# Shaping a minibinder against a DUF4178 domain

A leucine carried on a loop is the landmark of this site, offering a hydrophobic side chain next to strands rich in threonine and glutamate. It belongs to the target, a DUF4178 domain-containing protein from *Nonlabens* sp., which is paired here with a 92-residue minibinder.

Target sequence: MFWNKKNPDLNKLGLGTGLKTQKEKWTVTEISNYDWGVDGRSVEYLLTSGDGREAYLEVERFEGENEIYFSEVVPIERNILEQAIKDAGIIFKDINFELDEHYNGSFKNETLMTSWRPVESFLFYDLNEMMITIEVIENTKFQAFYGKEITENEIKF

Starting binder: MSLFDADDDDDADMSEEAMMAFAQEIAQMLEDAENGNSPESVEEIMALLIRLKRVAVKNQNPEAIQAYAKLRAKFVQIFEDDEGIDGFRRPR

In silico complex, binder last:
Amino acid sequence: MFWNKKNPDLNKLGLGTGLKTQKEKWTVTEISNYDWGVDGRSVEYLLTSGDGREAYLEVERFEGENEIYFSEVVPIERNILEQAIKDAGIIFKDINFELDEHYNGSFKNETLMTSWRPVESFLFYDLNEMMITIEVIENTKFQAFYGKEITENEIKF
Amino acid sequence: MSLFDADDDDDADMSEEAMMAFAQEIAQMLEDAENGNSPESVEEIMALLIRLKRVAVKNQNPEAIQAYAKLRAKFVQIFEDDEGIDGFRRPR
């Protein structure tokens, strides 16, 4: 079947939108925006499954292209994350991830109507294209994500 | 919400109606908490919000998801400090 329906614009998904990716059904339950200044802007969707699991879908626009990331929060201790930033590397599940990208920007959860808050993002990659992202919010709150870049055709509506 | 509805269309509406009634109960708890009158703790209200989210997602009900989102935003407004809300409740 070549033409069943038009896909929504990934930059304009709404609360309650259903989608399938990574072999699972998800519902958009939060929408956030990042402003990375000259490095562009991204929208991030909190995805919630029927059994309550959560993941994030981030759509970044850079030079007219969309880059799409799928990730989940991973519980890594703050002191380990701080050391990873200092070392520009982290070992996770016996695999070495090396720091490749570092961004400064602002983050706003549009659904929860928060203020814009400063955020730093540190992107670490292994040899297999898996990614660990460390986000530092307001210079005090650390959170880690494990994920990867995906293609738009991996997302079904 | 009616306990004795036998119509099949009412059963579907009752499911949405039950979710929206649950949302309204949480709304009242948040209003009471904002006024200093809530017997429920912050943790108890958050647990109810998480429950509403789960039922709304499981039923794929956009109106219930939007109701959840408004209540979650109100929760953050009432209880957020400079550091946000600890643990599983912090907005990202």

Every structure and outcome described here is computed by a predictive model, and none is measured.

That leucine, target Leu112, initially meets Arg72, Ala73 and Val76 of the binder's helix 3, along with Pro91 of its C-terminal tail. Binder Ile65 rests on target Leu15 and Gly16. From helix 2, Lys53 lies against target Thr29 and Thr48 and forms a salt bridge with Glu54, while Val57 and Lys58 extend the contact to target Thr27 and Gly50.

All changes are made in the binder. Each variant is built on, and compared with, the working design, meaning the best design up to that point.

## Helix 3 and the tail

According to the prediction, Gln60Asp with Arg72Ala makes the binder better at holding the target. Loop position 60 only grazes target Lys25 with either residue, and Ala72 gives up most of the arginine's contact with target Leu112. The pose shifts: binder Ala73 reaches target Met113 and binder Arg90 bonds to target Tyr34 and Glu44, while Lys53 leaves target Thr48. Removing a long, charged side chain may let helix 3 settle against the hydrophobic loop, although neither change is tested alone. Both are carried forward.

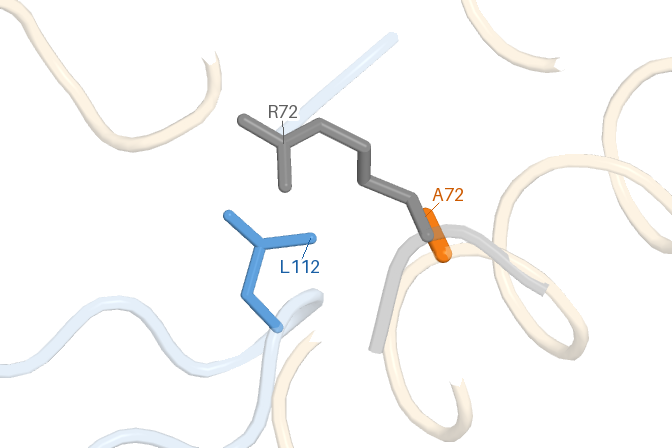
Arg72Ala beside target Leu112, with the old side chain in gray, the new one in orange and the target in blue. Each close-up shows one of several predicted models, with close polar atoms joined by dashes; the text follows the consensus of the predictions, so the two can differ.

For Ile65Ser, Ala69Leu and Arg89Leu together, the computed call on binding is strongly unfavorable. Previously, Ile65 covered target Leu15 and Gly16, Ala69 sat just within reach of target Leu15 and Thr111, and Arg89 lay near the like charge of target Arg117. The model cannot place the variant reliably, so its contacts are unknown. A lost hydrophobic contact at 65 or crowding at 69 could be responsible.

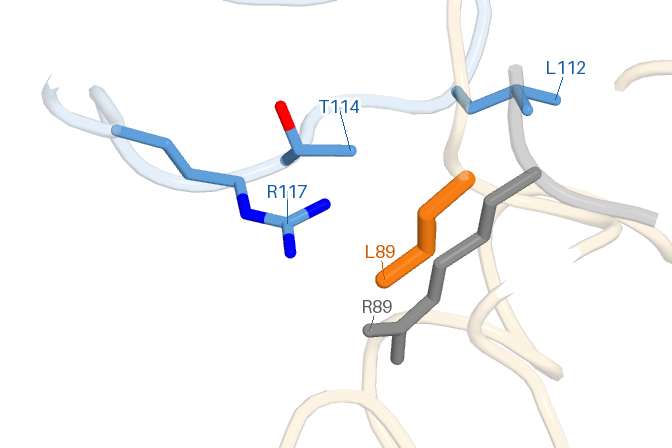
Arg89Leu with target Leu112, Thr114 and Arg117.

Carrying Ala73Glu, Arg89Gly and Arg92Tyr, the binder is essentially unchanged in predicted binding. Glu73 touches target Leu112 and Met113, as the alanine did. Gly89 removes the positive charge near target Arg117, and Tyr92 keeps the arginine's contact with target Ile137 but loses Phe107. Easing the apparent repulsion brings no net benefit in this combination, and the working design stays as it is.

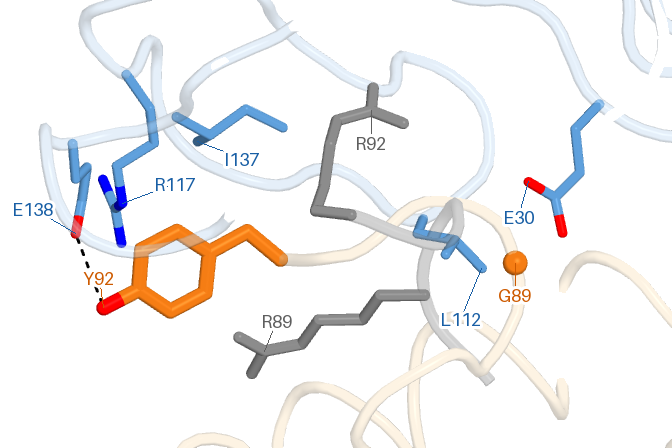
Arg92Tyr and Arg89Gly with target Glu30, Leu112, Arg117 and Ile137, the old binder superposed on the new pose.

By the model's reckoning, the Gly87Val and Phe88Tyr variant is a stronger binder than the working design. Position 87 has no lasting contact before or after. Phe88 brushed target Leu112, whereas Tyr88 lies loosely near target Glu30, Phe107 and Arg117. The pose shifts, and binder Arg90 loses its contacts with target Tyr34, Glu44 and Tyr56. These contacts do not explain the gain, though valine may restrict a tail that glycine left flexible. Both changes join the working design.

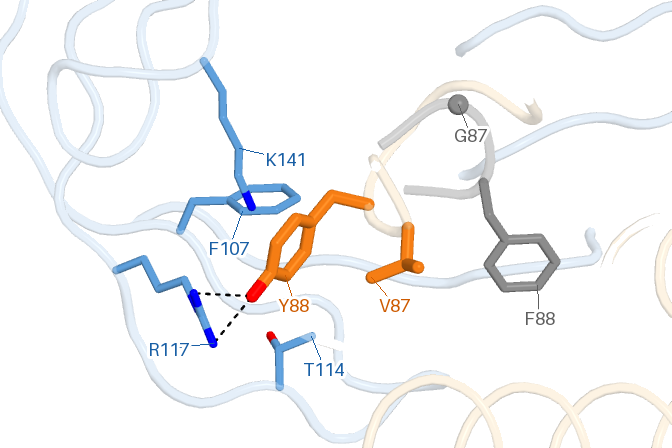
Phe88Tyr and Gly87Val with target Phe107, Thr114, Arg117 and Lys141, the old binder superposed on the new pose.

Ala69Phe with Glu80Tyr is predicted to make the binder far worse at holding the target. No dependable pose emerges. Tyrosine cannot reproduce the salt bridge between Glu80 and target Arg117, and phenylalanine adds a large ring where alanine faced target Leu15 and Thr111. Both variants that enlarge position 69 fare very badly, which suggests limited room there, though each carries other changes.

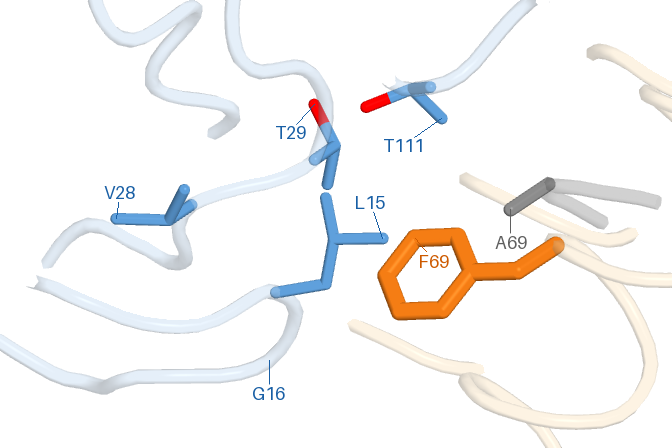
Ala69Phe with target Leu15, Gly16, Val28, Thr29 and Thr111.

## The flanks of the interface

Glu40Ala with Ile65Val receives a neutral call for predicted binding. Loop position 40 stays clear of the target. Ile65 by now rests only on target Gly16, while Val65 touches Leu15, Gly16 and Thr29, and binder Gln66 also reaches target Leu15. Either branched hydrophobic side chain appears to suit this patch, but the broader contact earns nothing, and neither change is kept.

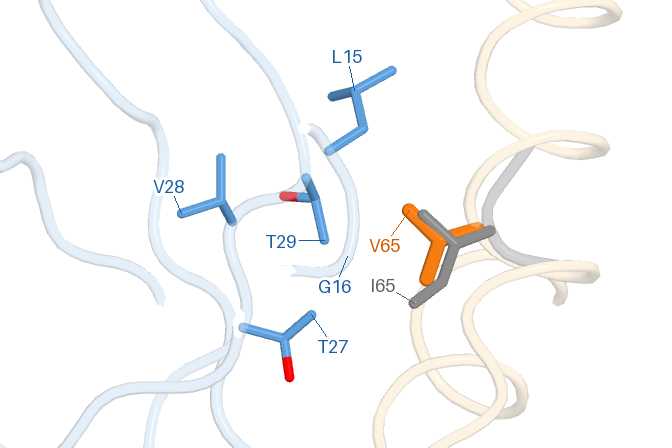
Ile65Val with target Leu15, Gly16, Thr27, Val28 and Thr29.

With Ala73Asn and Arg89Gln, the binder is impaired in modelled binding. Asn73 still meets target Leu112 and Met113. In the working design, Arg89 now lies against target Phe107 and makes a backbone hydrogen bond to target Tyr56; Gln89 holds neither contact. The pose shifts, and new salt bridges from binder Arg92 to target Glu44 and Glu135 do not compensate. Release of position 89 may account for the loss, but a cost from the polar asparagine cannot be excluded.

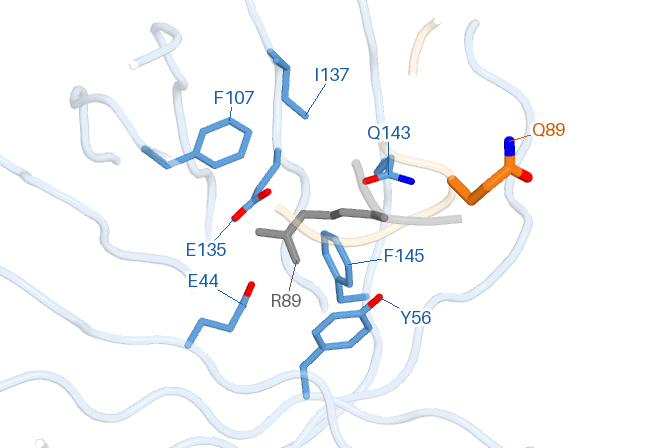
Arg89Gln with target Glu44, Tyr56, Phe107 and Glu135.

The model rates the Glu80Pro and Tyr88Phe variant about as good a binder as the working design. Pro80 gives up the salt bridge with target Arg117. In a shifted pose, Phe88 settles on target Leu112 and binder Pro91 reaches target Val73. Neither the salt bridge nor the tyrosine hydroxyl seems indispensable here, perhaps because hydrophobic contacts replace them. The working design retains Glu80 and Tyr88.

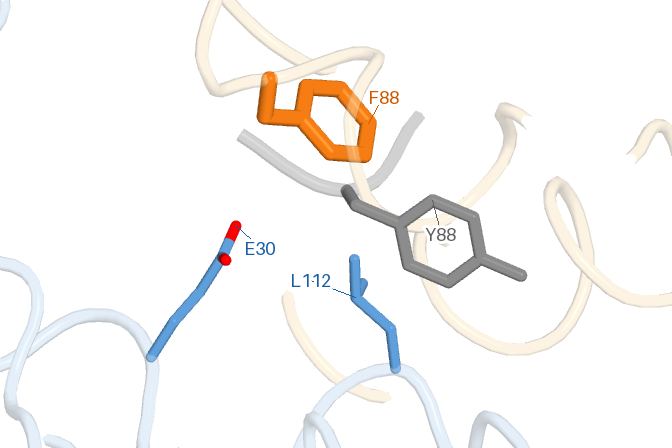
Tyr88Phe with target Glu30 and Leu112, the old binder superposed on the new pose.

## Helix 2 and the neighboring contacts

According to the prediction, Lys53Arg, Arg54Lys and Lys70Ala together make the binder better at holding the target. Arg53 keeps the lysine's contact with target Thr29 and its salt bridge with Glu54, and it adds a hydrogen bond to Thr48 and close contact with both Thr48 and Glu54. Lys54 touches target Asp51 as well as Gly52, while position 70 stays out of contact.

Arginine's broad guanidinium group can serve a hydroxyl and a carboxylate at once, making position 53 a plausible, though not isolated, source of the gain. All three changes are carried forward.

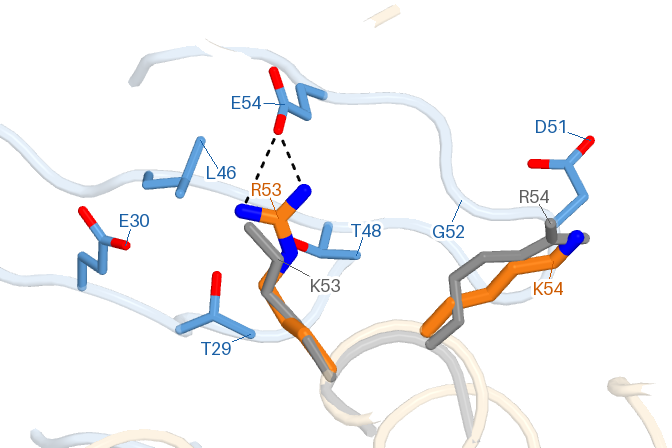
Lys53Arg and Arg54Lys with target Thr29, Thr48, Asp51, Gly52 and Glu54.

The computed call on Val76Trp with Tyr88Trp is neutral. Trp76, in helix 3, keeps the valine's contact with target Leu112 and extends to Thr114. In the tail, Tyr88 now lies against target Arg117 and hydrogen bonds to it, whereas Trp88 turns to Leu112. Large rings evidently find room around this leucine but offer no net advantage, and neither is adopted.

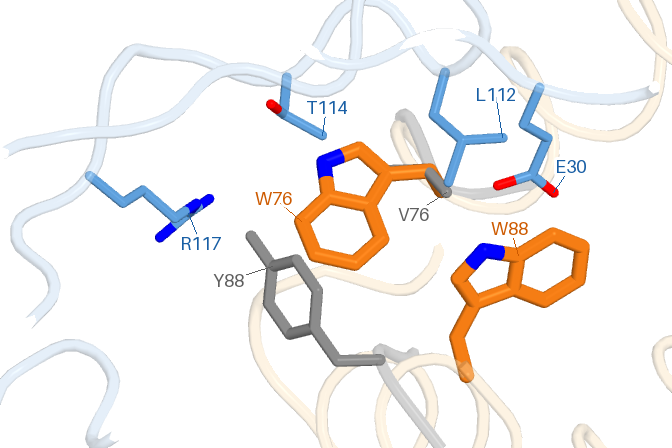
Tyr88Trp and Val76Trp with target Glu30, Leu112, Thr114 and Arg117, the old binder superposed on the new pose.

Carrying Met46Phe, Arg53Ile and Pro91Arg, the binder is impaired in predicted binding. Ile53 still touches target Thr29 but cannot bond to Thr48 or Glu54. Binder Lys54 leaves target Asp51 and Gly52 to pair with Glu54, and binder Val57 loses target Ser49. Phe46 comes only marginally near target Leu112, and Arg91 drops the proline's faint contact with target Glu54. The lost polar bonds at 53 are the likeliest cause, and the rearranged Lys54 does not appear to replace them.

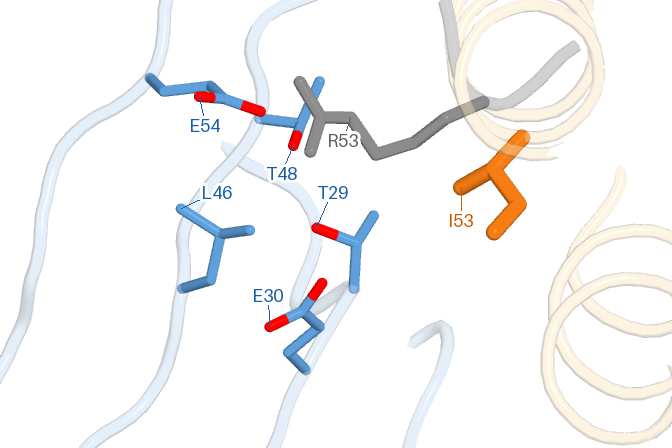
Arg53Ile with target Thr29, Glu30, Leu46, Thr48 and Glu54.

By the model's reckoning, the Arg53Leu and Glu80Pro variant is a far weaker binder than the working design. It adopts a different pose, with Leu53 retaining only target Thr29 and Pro80 detached from target Arg117. Because Glu80Pro was tolerated in an earlier setting, suspicion falls on the nonpolar residue at 53. Removing both salt bridges together may compound the damage.

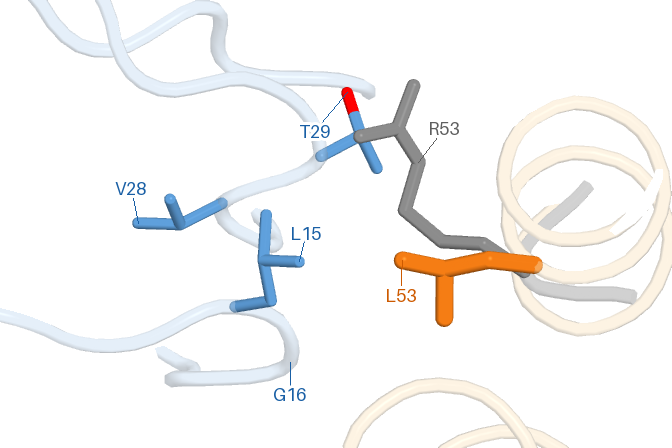
Arg53Leu with target Leu15, Gly16, Val28 and Thr29, the old binder superposed on the new pose.

Lys54Arg, Ala72Arg and Arg89Lys are predicted to make the binder worse at holding the target. Position 54 meets target Asp51 and Gly52 with either side chain, and position 89 only skims target Gln143 before and after. The visible difference is that Arg72 presses on target Leu112 again. This agrees with the earlier gain when that arginine was removed, and hints that more contact at 72 is unhelpful.

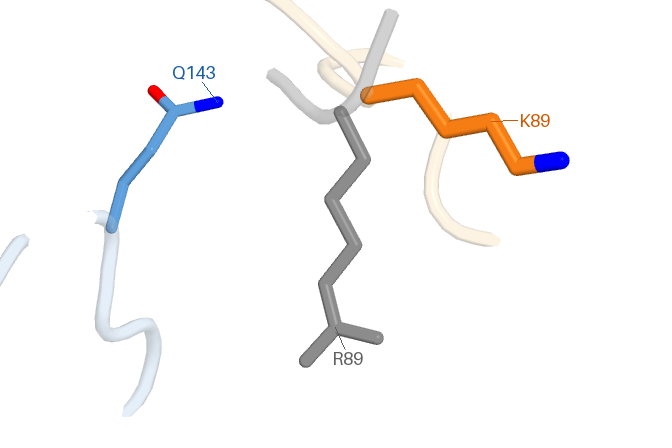
Arg89Lys beside target Gln143.

## The binder's terminal regions

For Asp7Ser with Pro91Arg, the predicted effect on binding is neutral. Position 7 has no lasting contact in either form. Arg91 comes loosely near target Leu46 and Glu54 but forms no salt bridge, and binder Arg53 loses its close packing on that glutamate. The working design is unchanged.

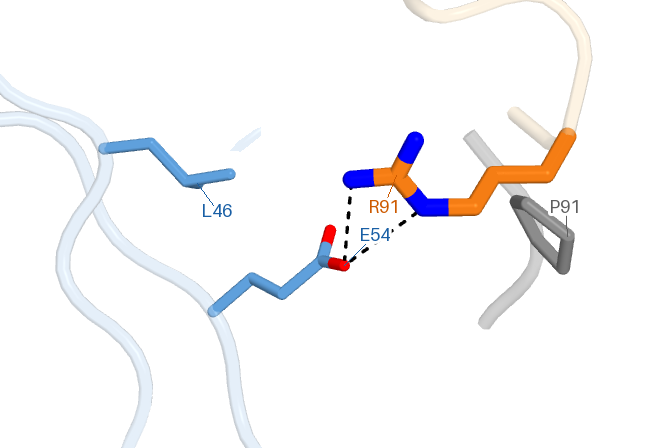
Pro91Arg with target Leu46 and Glu54.

With Ser15Thr and Pro91Arg, modelled binding is likewise about the same. Position 15 stays away from the target, and Arg91, like the proline, only grazes target Glu54. Binder Arg89 gains contact with target Gln143, while Arg53 packs less closely on target Thr48 and Glu54. A nearby opposite charge seems to offer little unless the side chains actually pair.

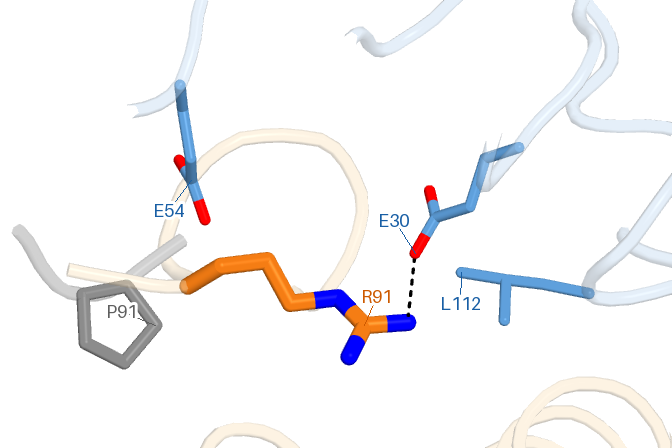
Pro91Arg with target Glu30, Glu54 and Leu112, the old binder superposed on the new pose.

The model judges the Lys54Arg and Pro91Arg variant about as good a binder as the working design. Arg54 preserves the contacts with target Asp51 and Gly52, and Arg91 has no stable partner. Neither change is kept. Their apparent harmlessness points to Ala72Arg or Arg89Lys, and to Arg53Ile or Met46Phe, as the sources of the earlier losses in which they took part.

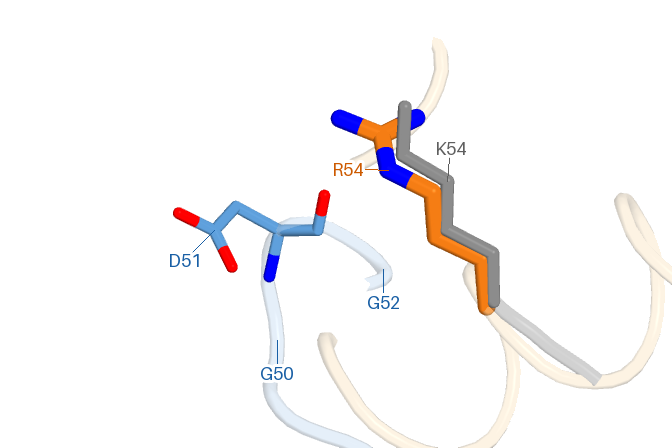
Lys54Arg with target Gly50, Asp51 and Gly52.

## What the target asks of a binder

The best design overall carries Lys53Arg, Arg54Lys, Gln60Asp, Lys70Ala, Arg72Ala, Gly87Val and Phe88Tyr. It is predicted to bind far better than the starting binder, with a confidently modelled interface.

Final binder: MSLFDADDDDDADMSEEAMMAFAQEIAQMLEDAENGNSPESVEEIMALLIRLRKVAVKNDNPEAIQAYAALAAKFVQIFEDDEGIDVYRRPR

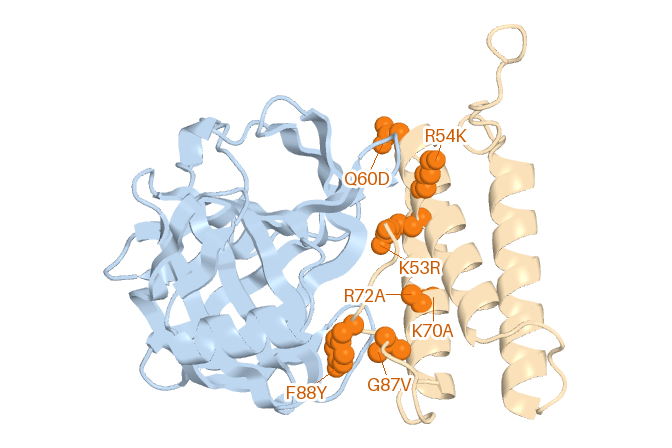
The final complex, with the target in pale blue, the binder in pale orange and side chains that differ from the start as orange spheres.

On helix 2, the predictions favor a positively charged hydrogen bond donor at 53, preferably arginine, to engage target Thr48 and Glu54. Either lysine or arginine serves at 54, beside target Asp51 and Gly52. Val57 and Lys58, never varied, cover target Thr27 and the stretch from Thr48 to Gly50.

On helix 3, they favor a branched hydrophobic residue at 65 over target Gly16, and alanine at 69 and 72. Ala73 and Val76 suffice against the target's Leu112 loop, and the untested Tyr68 hydrogen bonds to target Glu30.

In the tail, the favored design pairs Val87 with an aromatic residue at 88. Glu80 and Tyr88 engage target Arg117, although both appear replaceable, while Asp86 meets target Lys141 and Arg90 bonds to target Tyr56. Arginine is the cautious choice at 89, where only glycine appeared in a variant without a loss.

The predictions argue against nonpolar residues at 53, bulk at 69 and arginine at 72, and they give no reward for extra charge at 91. Since every variant combines changes, these preferences remain inferences from the series as a whole.